Reshaping an antibody Fv against a Balneolaceae protoporphyrinogen oxidase

The surface this antibody covered on protoporphyrinogen oxidase from Balneolaceae took in a helix near the N-terminus, a late loop running into another helix, and a neighboring patch with several acidic residues. All structures and binding effects described here were computed, and none was measured in a laboratory.

Target sequence: MKIMIVYSTTEGHTRTIAEFLDQEIKKLGHTAGLFNATVKPPTPEGYDAVILAGSVHAGKYQTAIEHYAREYHRELNELPVLFMSVSLTAASDDDASWKELKEQTDSFMLSTGLKPDQIEYVAGALLYTKYDFFKRFIMRSINKKSGGDTDTSQDHVYTDWDRVAEIPAKLVSLAGAN

Starting Fv: VH: QVQLVQSGAEVKKPGSSVKVSCKASGGISRFSNLSWVRQAPGQGLEWMGWIDSYYGKTNYAQKFQGRVIITADESSNTAYMELNSLKSEDTAVYYCAKKSTSSSSYDYDERPTITEIWGQGTMVTVSS VL: DIVLTQTPLSLPVSLGDQASISCRSSQSLDAFGGLASFHWYLQKPGQSPKLLIYKRSNLASGVPDRFSGSGSGTDFTLKISRVEAEDLGVYFCSQTLGPPIYTFGAGTKLELK

The predicted pose of the binder on its target:
Amino acid sequence: MKIMIVYSTTEGHTRTIAEFLDQEIKKLGHTAGLFNATVKPPTPEGYDAVILAGSVHAGKYQTAIEHYAREYHRELNELPVLFMSVSLTAASDDDASWKELKEQTDSFMLSTGLKPDQIEYVAGALLYTKYDFFKRFIMRSINKKSGGDTDTSQDHVYTDWDRVAEIPAKLVSLAGAN
Amino acid sequence: QVQLVQSGAEVKKPGSSVKVSCKASGGISRFSNLSWVRQAPGQGLEWMGWIDSYYGKTNYAQKFQGRVIITADESSNTAYMELNSLKSEDTAVYYCAKKSTSSSSYDYDERPTITEIWGQGTMVTVSS
Amino acid sequence: DIVLTQTPLSLPVSLGDQASISCRSSQSLDAFGGLASFHWYLQKPGQSPKLLIYKRSNLASGVPDRFSGSGSGTDFTLKISRVEAEDLGVYFCSQTLGPPIYTFGAGTKLELK
Repeated sequence: MKIMIVYSTTEGHTRTIAEFLDQEIKKLGHTAGLFNATVKPPTPEGYDAVILAGSVHAGKYQTAIEHYAREYHRELNELPVLFMSVSLTAASDDDASWKELKEQTDSFMLSTGLKPDQIEYVAGALLYTKYDFFKRFIMRSINKKSGGDTDTSQDHVYTDWDRVAEIPAKLVSLAGAN
Repeated sequence: QVQLVQSGAEVKKPGSSVKVSCKASGGISRFSNLSWVRQAPGQGLEWMGWIDSYYGKTNYAQKFQGRVIITADESSNTAYMELNSLKSEDTAVYYCAKKSTSSSSYDYDERPTITEIWGQGTMVTVSS
Repeated sequence: DIVLTQTPLSLPVSLGDQASISCRSSQSLDAFGGLASFHWYLQKPGQSPKLLIYKRSNLASGVPDRFSGSGSGTDFTLKISRVEAEDLGVYFCSQTLGPPIYTFGAGTKLELK
């Protein structure tokens, strides 16, 4: 099975997840093409299944993944598609935040016309050590306003890699069920 | 049915080091959200540190900073905690613990479930 | 750092009693954008701690419904509607602020009178 992965990322964590998925797909005996949505990814033609991975920033999925999904929704809707939502909200213990995340995902699907076979919510990371001094100061102020004091001297990874590792097998199963 | 199996009890002299192992069996050995927690006799639980083995990132409790090293080896499905410069107050049972979440059927009204697995504990006695 | 203060430290009961254990956080756990999680553990004699209640009020797998958790902000409560012999042990509250920085309460020993 040939699997397409299209991702968008701001600080690199969604790319790291996409690279992890590529490794896991190969362990299952399949192949993958890995594409950044901001660098004009190819059409889904020739792929057996697709993973679309978008991160949420400022209450919205990134424009690049939205444009790709909108442009190719007709082709994508004819394939097994798993949409992977990457956010800090997926690590939260807050019902209101989860409701907002679900609404943002619904808005994305309405705006693009995409009808994925499955949506997976994946917790992201706060990668403070990848920010320069000025950006680190701003990110600390934003996080403090949203959730109080945060240690900006260390990265915080909320991602459950065991759950992420299950995604390729889920997609292969969805493709077998068609 | 993932299990965490720890190495056996150890008796150590002050000033020495101990390295406790935690082997995952019966499942996937990605050590995301894996912590080390200790419990001195008759005392409460004390978090020592945490590892994400994919990134190779660790966070240590301030009390143990500079004395503890947490590592993981995916090829052997084993995580390690090394505690240096041992003192008598380091006498404790040392646990590894791993959390994971599930969202395979998540919707607006359901939250992810949490699965948590603890090792059996490793008694480390520090005495002269 | 967040400090969790449990009360009482010892709770003598008779079987069939109701039991209530409090945990107070030094800072509101609602102030961290939902990233702080609050949990309860039970440690029976000679055993590893076991997760009892996660995310404030959700029962872990296999935990009977006589257990309940509640609370928000700084104040959290564990209740047992009818104490059974298997419920005896030490109860710990805990919180995490990120992966996974744990803070534990000192524990509450539930024991027979």

HC and LC mark the antibody's heavy and light chains, each numbered sequentially. Every design was made from the best one so far, called the parent.

Given HC S103E, HC R111K and LC P99V, the model expected essentially unaltered binding. HC E103 formed a salt bridge with target K170 but sat near the like charge of target E120. HC K111 kept the arginine's salt bridge to target D95, while LC V99 lost the proline's packing on target H156 and V157. Gains and losses may have canceled, and the parent stayed.

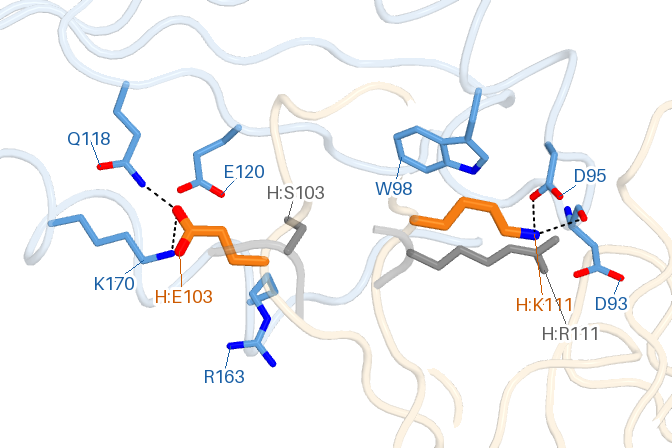
HC S103E and HC R111K near target D95, E120 and K170, with old side chains gray, new ones orange and target residues blue. In every panel, a dashed line is a polar contact in that particular model; some don't hold up in repeat predictions, and the text doesn't count them.

Predicted affinity for the HC R30Y and HC Y54I variant went up. The arginine had paired with target E24 but lay close to the positive target K27. Tyrosine hydrogen-bonded to both and extended the packing on target F20, W161 and D162 to E24 and A165. HC I54 still rested on target F20 and W161, giving up T16. A neutral ring plausibly suited this mix of aromatic and charged surface, though neither replacement was tested alone. This became the parent.

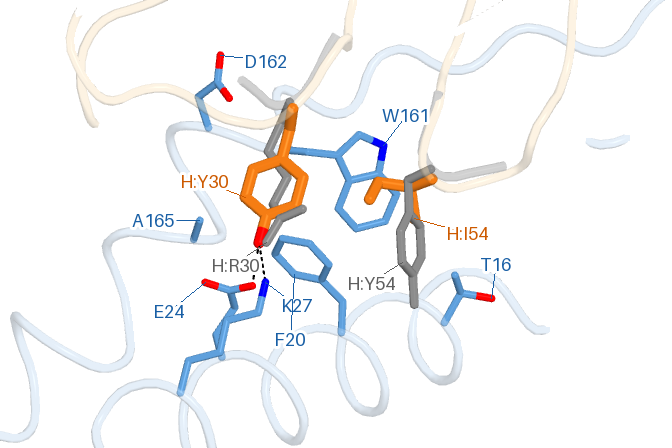
HC R30Y and HC Y54I beside target F20, E24, K27 and W161.

Versus the parent, HC D52W with LC F32K was predicted to bind far worse, and was dropped. HC D52 had packed on target V157 and hydrogen-bonded to W161, and LC F32 had touched target G148. The variant could not be placed reliably, so no new contacts could explain the loss.

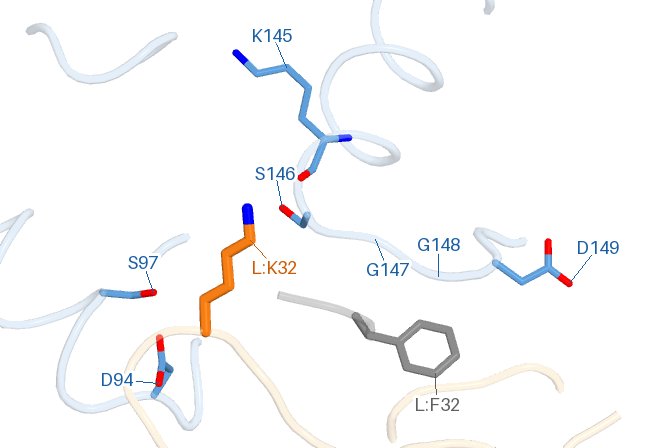
LC F32K near target G147, G148 and D149, with the variant laid onto the parent's pose.

With HC S104F, predicted affinity was neither gained nor lost to any clear degree. The serine's hydrogen bond to the backbone of target Y121 gave way to ring packing on target W98, K102 and Y121. The trade looked even, and the serine remained.

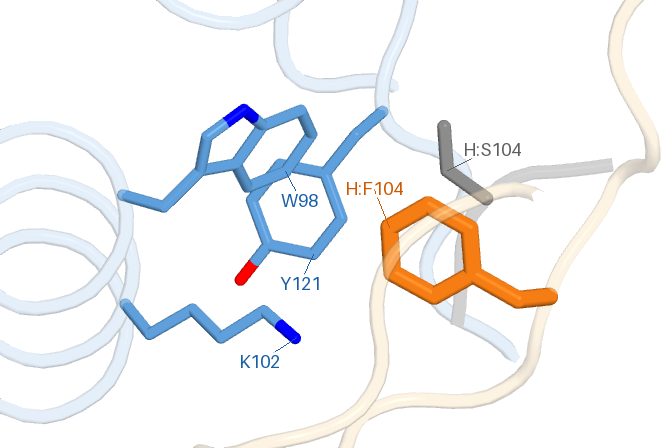
HC S104F among target W98, K102 and Y121.

Given HC Y30S, HC I54F and HC S104N, the model expected greatly diminished binding. HC S30 only grazed target W161 and D162, losing the tyrosine's packing and its bonds to target E24 and K27. HC F54 kept the isoleucine's partners, while HC N104 let go of target Y121. The damage could not be assigned to one replacement, and all were discarded.

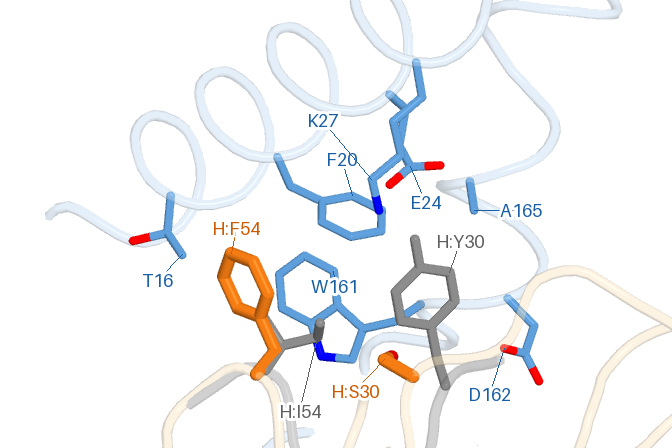
HC Y30S and HC I54F facing target F20, E24, K27 and W161.

Predicted affinity for HC Y30G went down. Glycine left only a faint touch on target D162, and HC D52 also slipped off target V157. This lone replacement suggested that the tyrosine's reach across both helices mattered, and the tyrosine stayed.

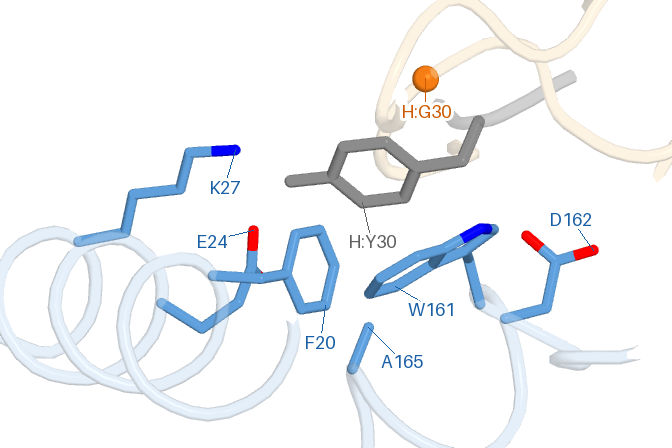
HC Y30G opposite target F20, E24, K27, W161 and D162.

Compared with the parent, HC D52Y with HC D107L bound far worse in the model and was set aside. No trustworthy complex emerged. HC D107 had held no lasting contact, so suspicion fell on the ring replacing HC D52, which could not be assumed to preserve the bond to target W161.

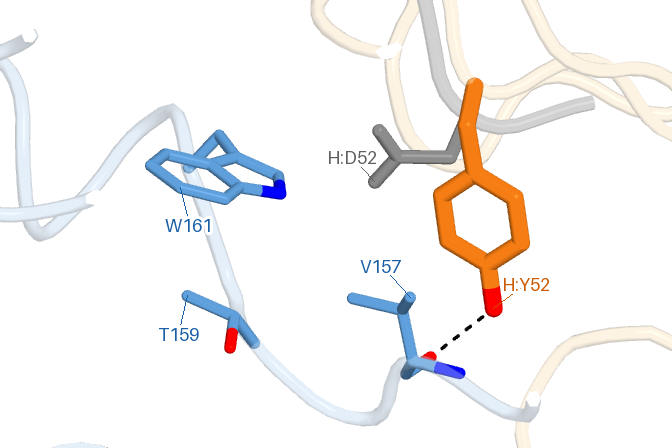
HC D52Y next to target V157, T159 and W161.

LC L97V brought no real gain or loss in predicted affinity. Leucine had merely brushed target D149 and H156, and valine made no stable contact, so there was apparently little to lose. The parent was unchanged.

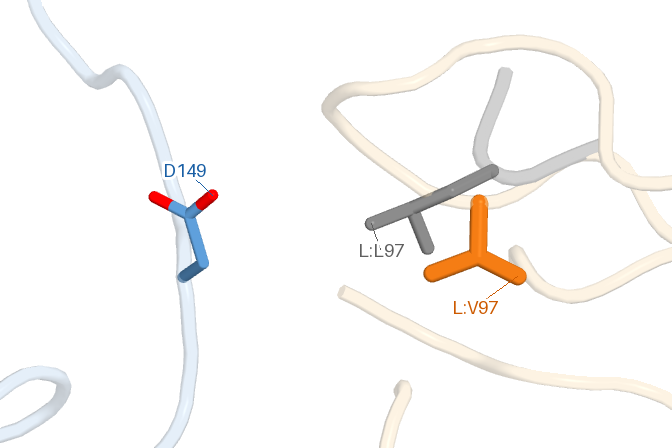
LC L97V near target D149.

Given HC Y106N and LC L35V, the model expected diminished binding. The tyrosine had hydrogen-bonded to target D106 and packed on I119 and Y121, whereas asparagine only skimmed target Q118 and K170. The shorter LC V35 lost target A91 and Y158, and the antibody shifted. Both smaller side chains seemed to lack the reach, and neither was kept.

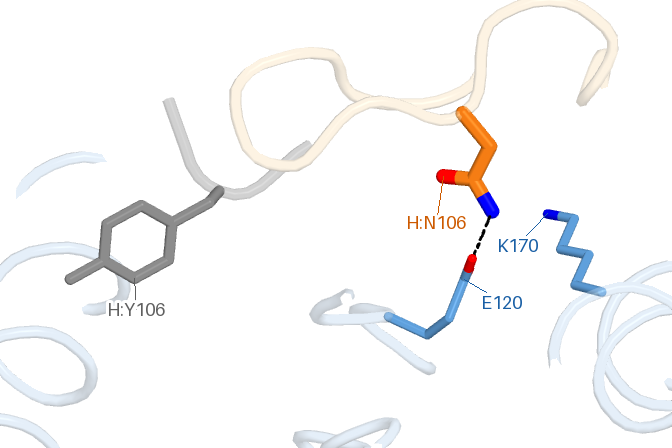
HC Y106N near target E120 and K170, with the old binder laid onto the new pose.

Predicted affinity for the HC S32I, HC D107F and HC R111G variant fell sharply, with no dependable binding geometry. Isoleucine could not repeat the serine's hydrogen bond to the backbone of target W161, nor glycine the arginine's salt bridges to target D93 and D95. HC D107 had no firm contact to lose. The cause remained unresolved, and the design was dropped.

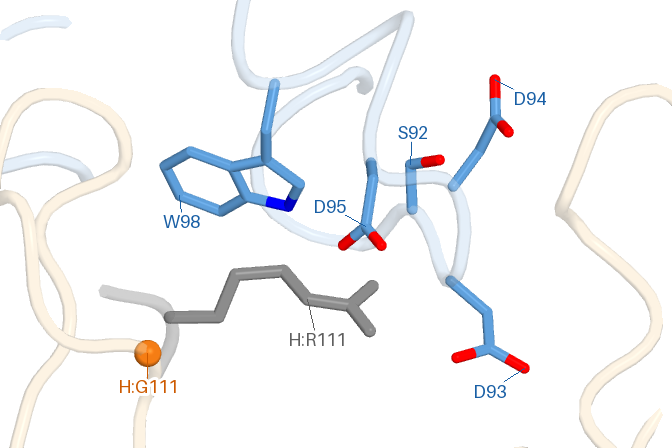
HC R111G near target D93, D95 and W98, with the variant laid onto the parent's pose.

Versus the parent, HC K57L was predicted to bind better, and it became the new parent. Leucine kept the lysine's packing on target D155 but gave up the salt bridge, and LC P99 lost target Y158. These contacts did not explain the gain, although salt bridges can repay little of the cost of stripping water from their charges.

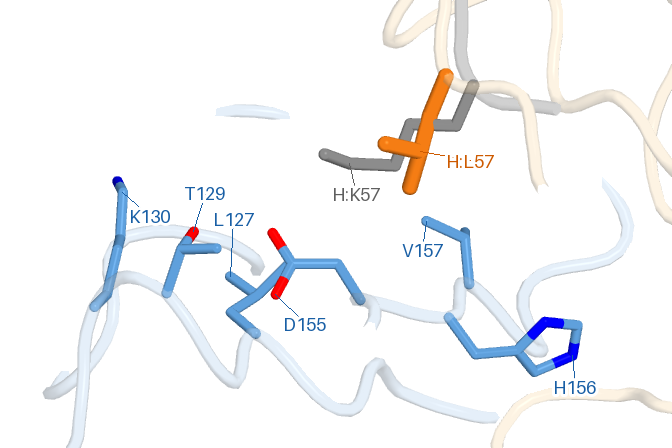
HC K57L near target L127, K130, D155 and V157.

As a result of LC A31L and LC P100W, predicted affinity was lost. Neither original residue had engaged the target steadily. Leucine now grazed target S146 and G147, and tryptophan hydrogen-bonded to the backbone of target V157. However, the antibody moved, separating HC S29 from target D162 and HC Y106 from target Y121. The added bulk may have displaced better contacts, and the parent stayed.

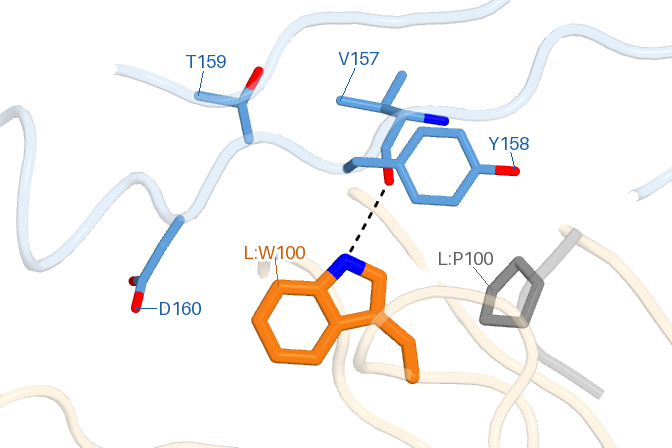
LC P100W beside target V157 to D160, with the old binder laid onto the new pose.

Given HC N59Q, the model expected weaker binding. Asparagine had packed on target Q154 and hydrogen-bonded to the backbone of D155. Glutamine, one methylene longer, held neither, and the complex rearranged. The amide's exact position appeared to matter, so asparagine was retained.

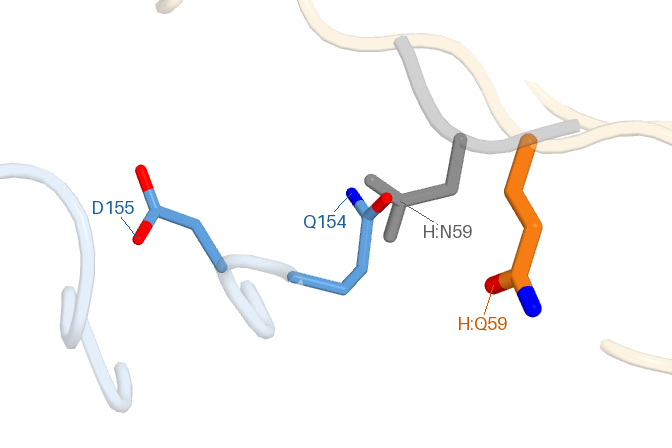
HC N59Q beside target Q154 and D155.

Predicted affinity for the HC S100R, HC D107Y and LC L97N variant rose. HC R100 lost the serine's hydrogen bond to target R163 and scarcely reached target D160. HC Y107, replacing a loosely engaged aspartate, packed on target I119 and hydrogen-bonded to the backbone of P116. LC N97 gained packing on target Y158, and HC Y106 spread onto target K102 and T105. Broader coverage probably helped, but the credit was shared, and all three replacements went forward.

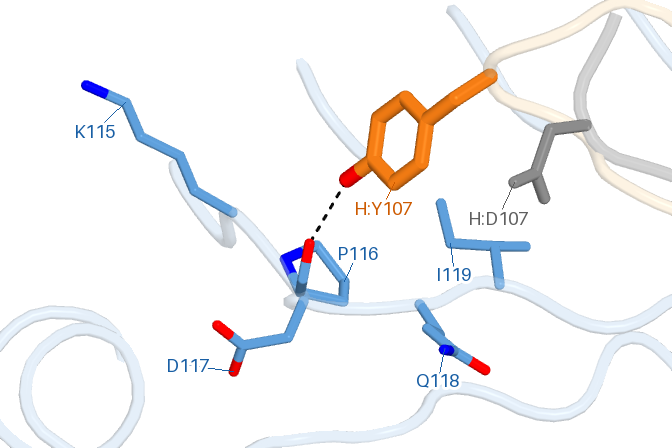
HC D107Y along target K115 to I119.

Against this parent, HC Y55D was predicted to bind far worse and was rejected. The tyrosine had hydrogen-bonded to target H13 and T16 while nestling against L127, K130, V157 and W161. Aspartate kept only target V157, and the antibody shifted. A short, charged side chain apparently could not fill a site suited to a ring with a polar tip.

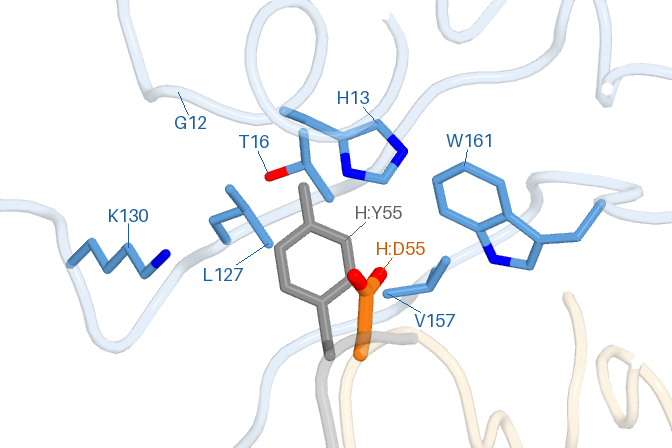
HC Y55D among target H13, T16, L127, K130, V157 and W161.

With HC D52M, a large amount of predicted affinity was lost, and the parent stayed. Methionine packed on target V157 and W161 but lacked the aspartate's hydrogen bond. HC Y30 lost packing on target E24 and W161, and a new salt bridge from HC R100 to target D162 did not compensate. Together with the tryptophan and tyrosine designs, this suggested that the site needed a small hydrogen-bond acceptor.

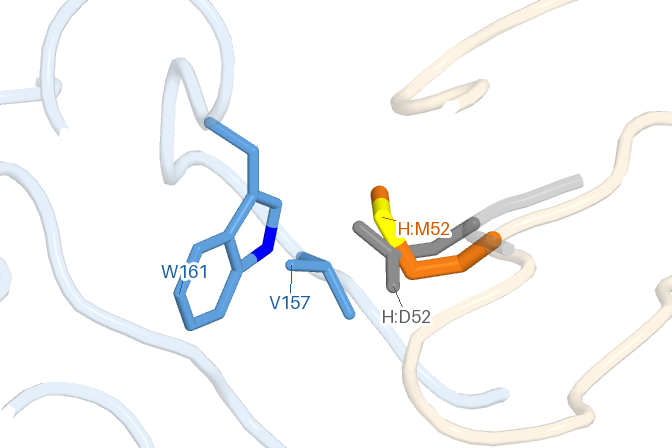
HC D52M against target V157 and W161.

The best design overall carried HC R30Y, Y54I, K57L, S100R and D107Y, plus LC L97N. It was predicted to bind far better than the start, with a confidently modeled interface.

Final Fv: VH: QVQLVQSGAEVKKPGSSVKVSCKASGGISYFSNLSWVRQAPGQGLEWMGWIDSIYGLTNYAQKFQGRVIITADESSNTAYMELNSLKSEDTAVYYCAKKRTSSSSYYYDERPTITEIWGQGTMVTVSS VL: DIVLTQTPLSLPVSLGDQASISCRSSQSLDAFGGLASFHWYLQKPGQSPKLLIYKRSNLASGVPDRFSGSGSGTDFTLKISRVEAEDLGVYFCSQTNGPPIYTFGAGTKLELK

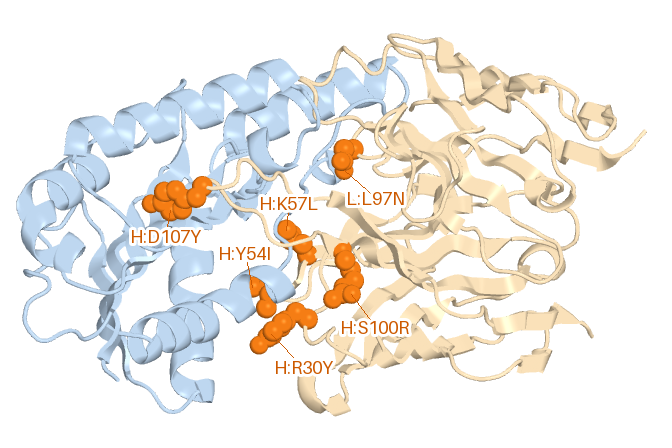
The final complex, with the target pale blue, the binder pale orange and side chains that differ from the start as orange spheres.

The predictions favored a binder built around target W161 and its neighbors F20 and V157. That meant tyrosines at HC 30 and HC 55, combining ring packing with hydrogen bonds, a compact aspartate at HC 52, and asparagine at HC 59 to meet the loop backbone. Isoleucine served at HC 54, and leucine was preferred to lysine at HC 57. With less direct evidence, they also favored tyrosines at HC 106 and HC 107 over target I119, and a positive side chain at HC 111 facing target D95. They argued against shrinking HC 30 or HC 55, putting bulky hydrophobic residues at HC 52, lengthening HC 59, or adding contacts that pushed the heavy chain off its existing ones.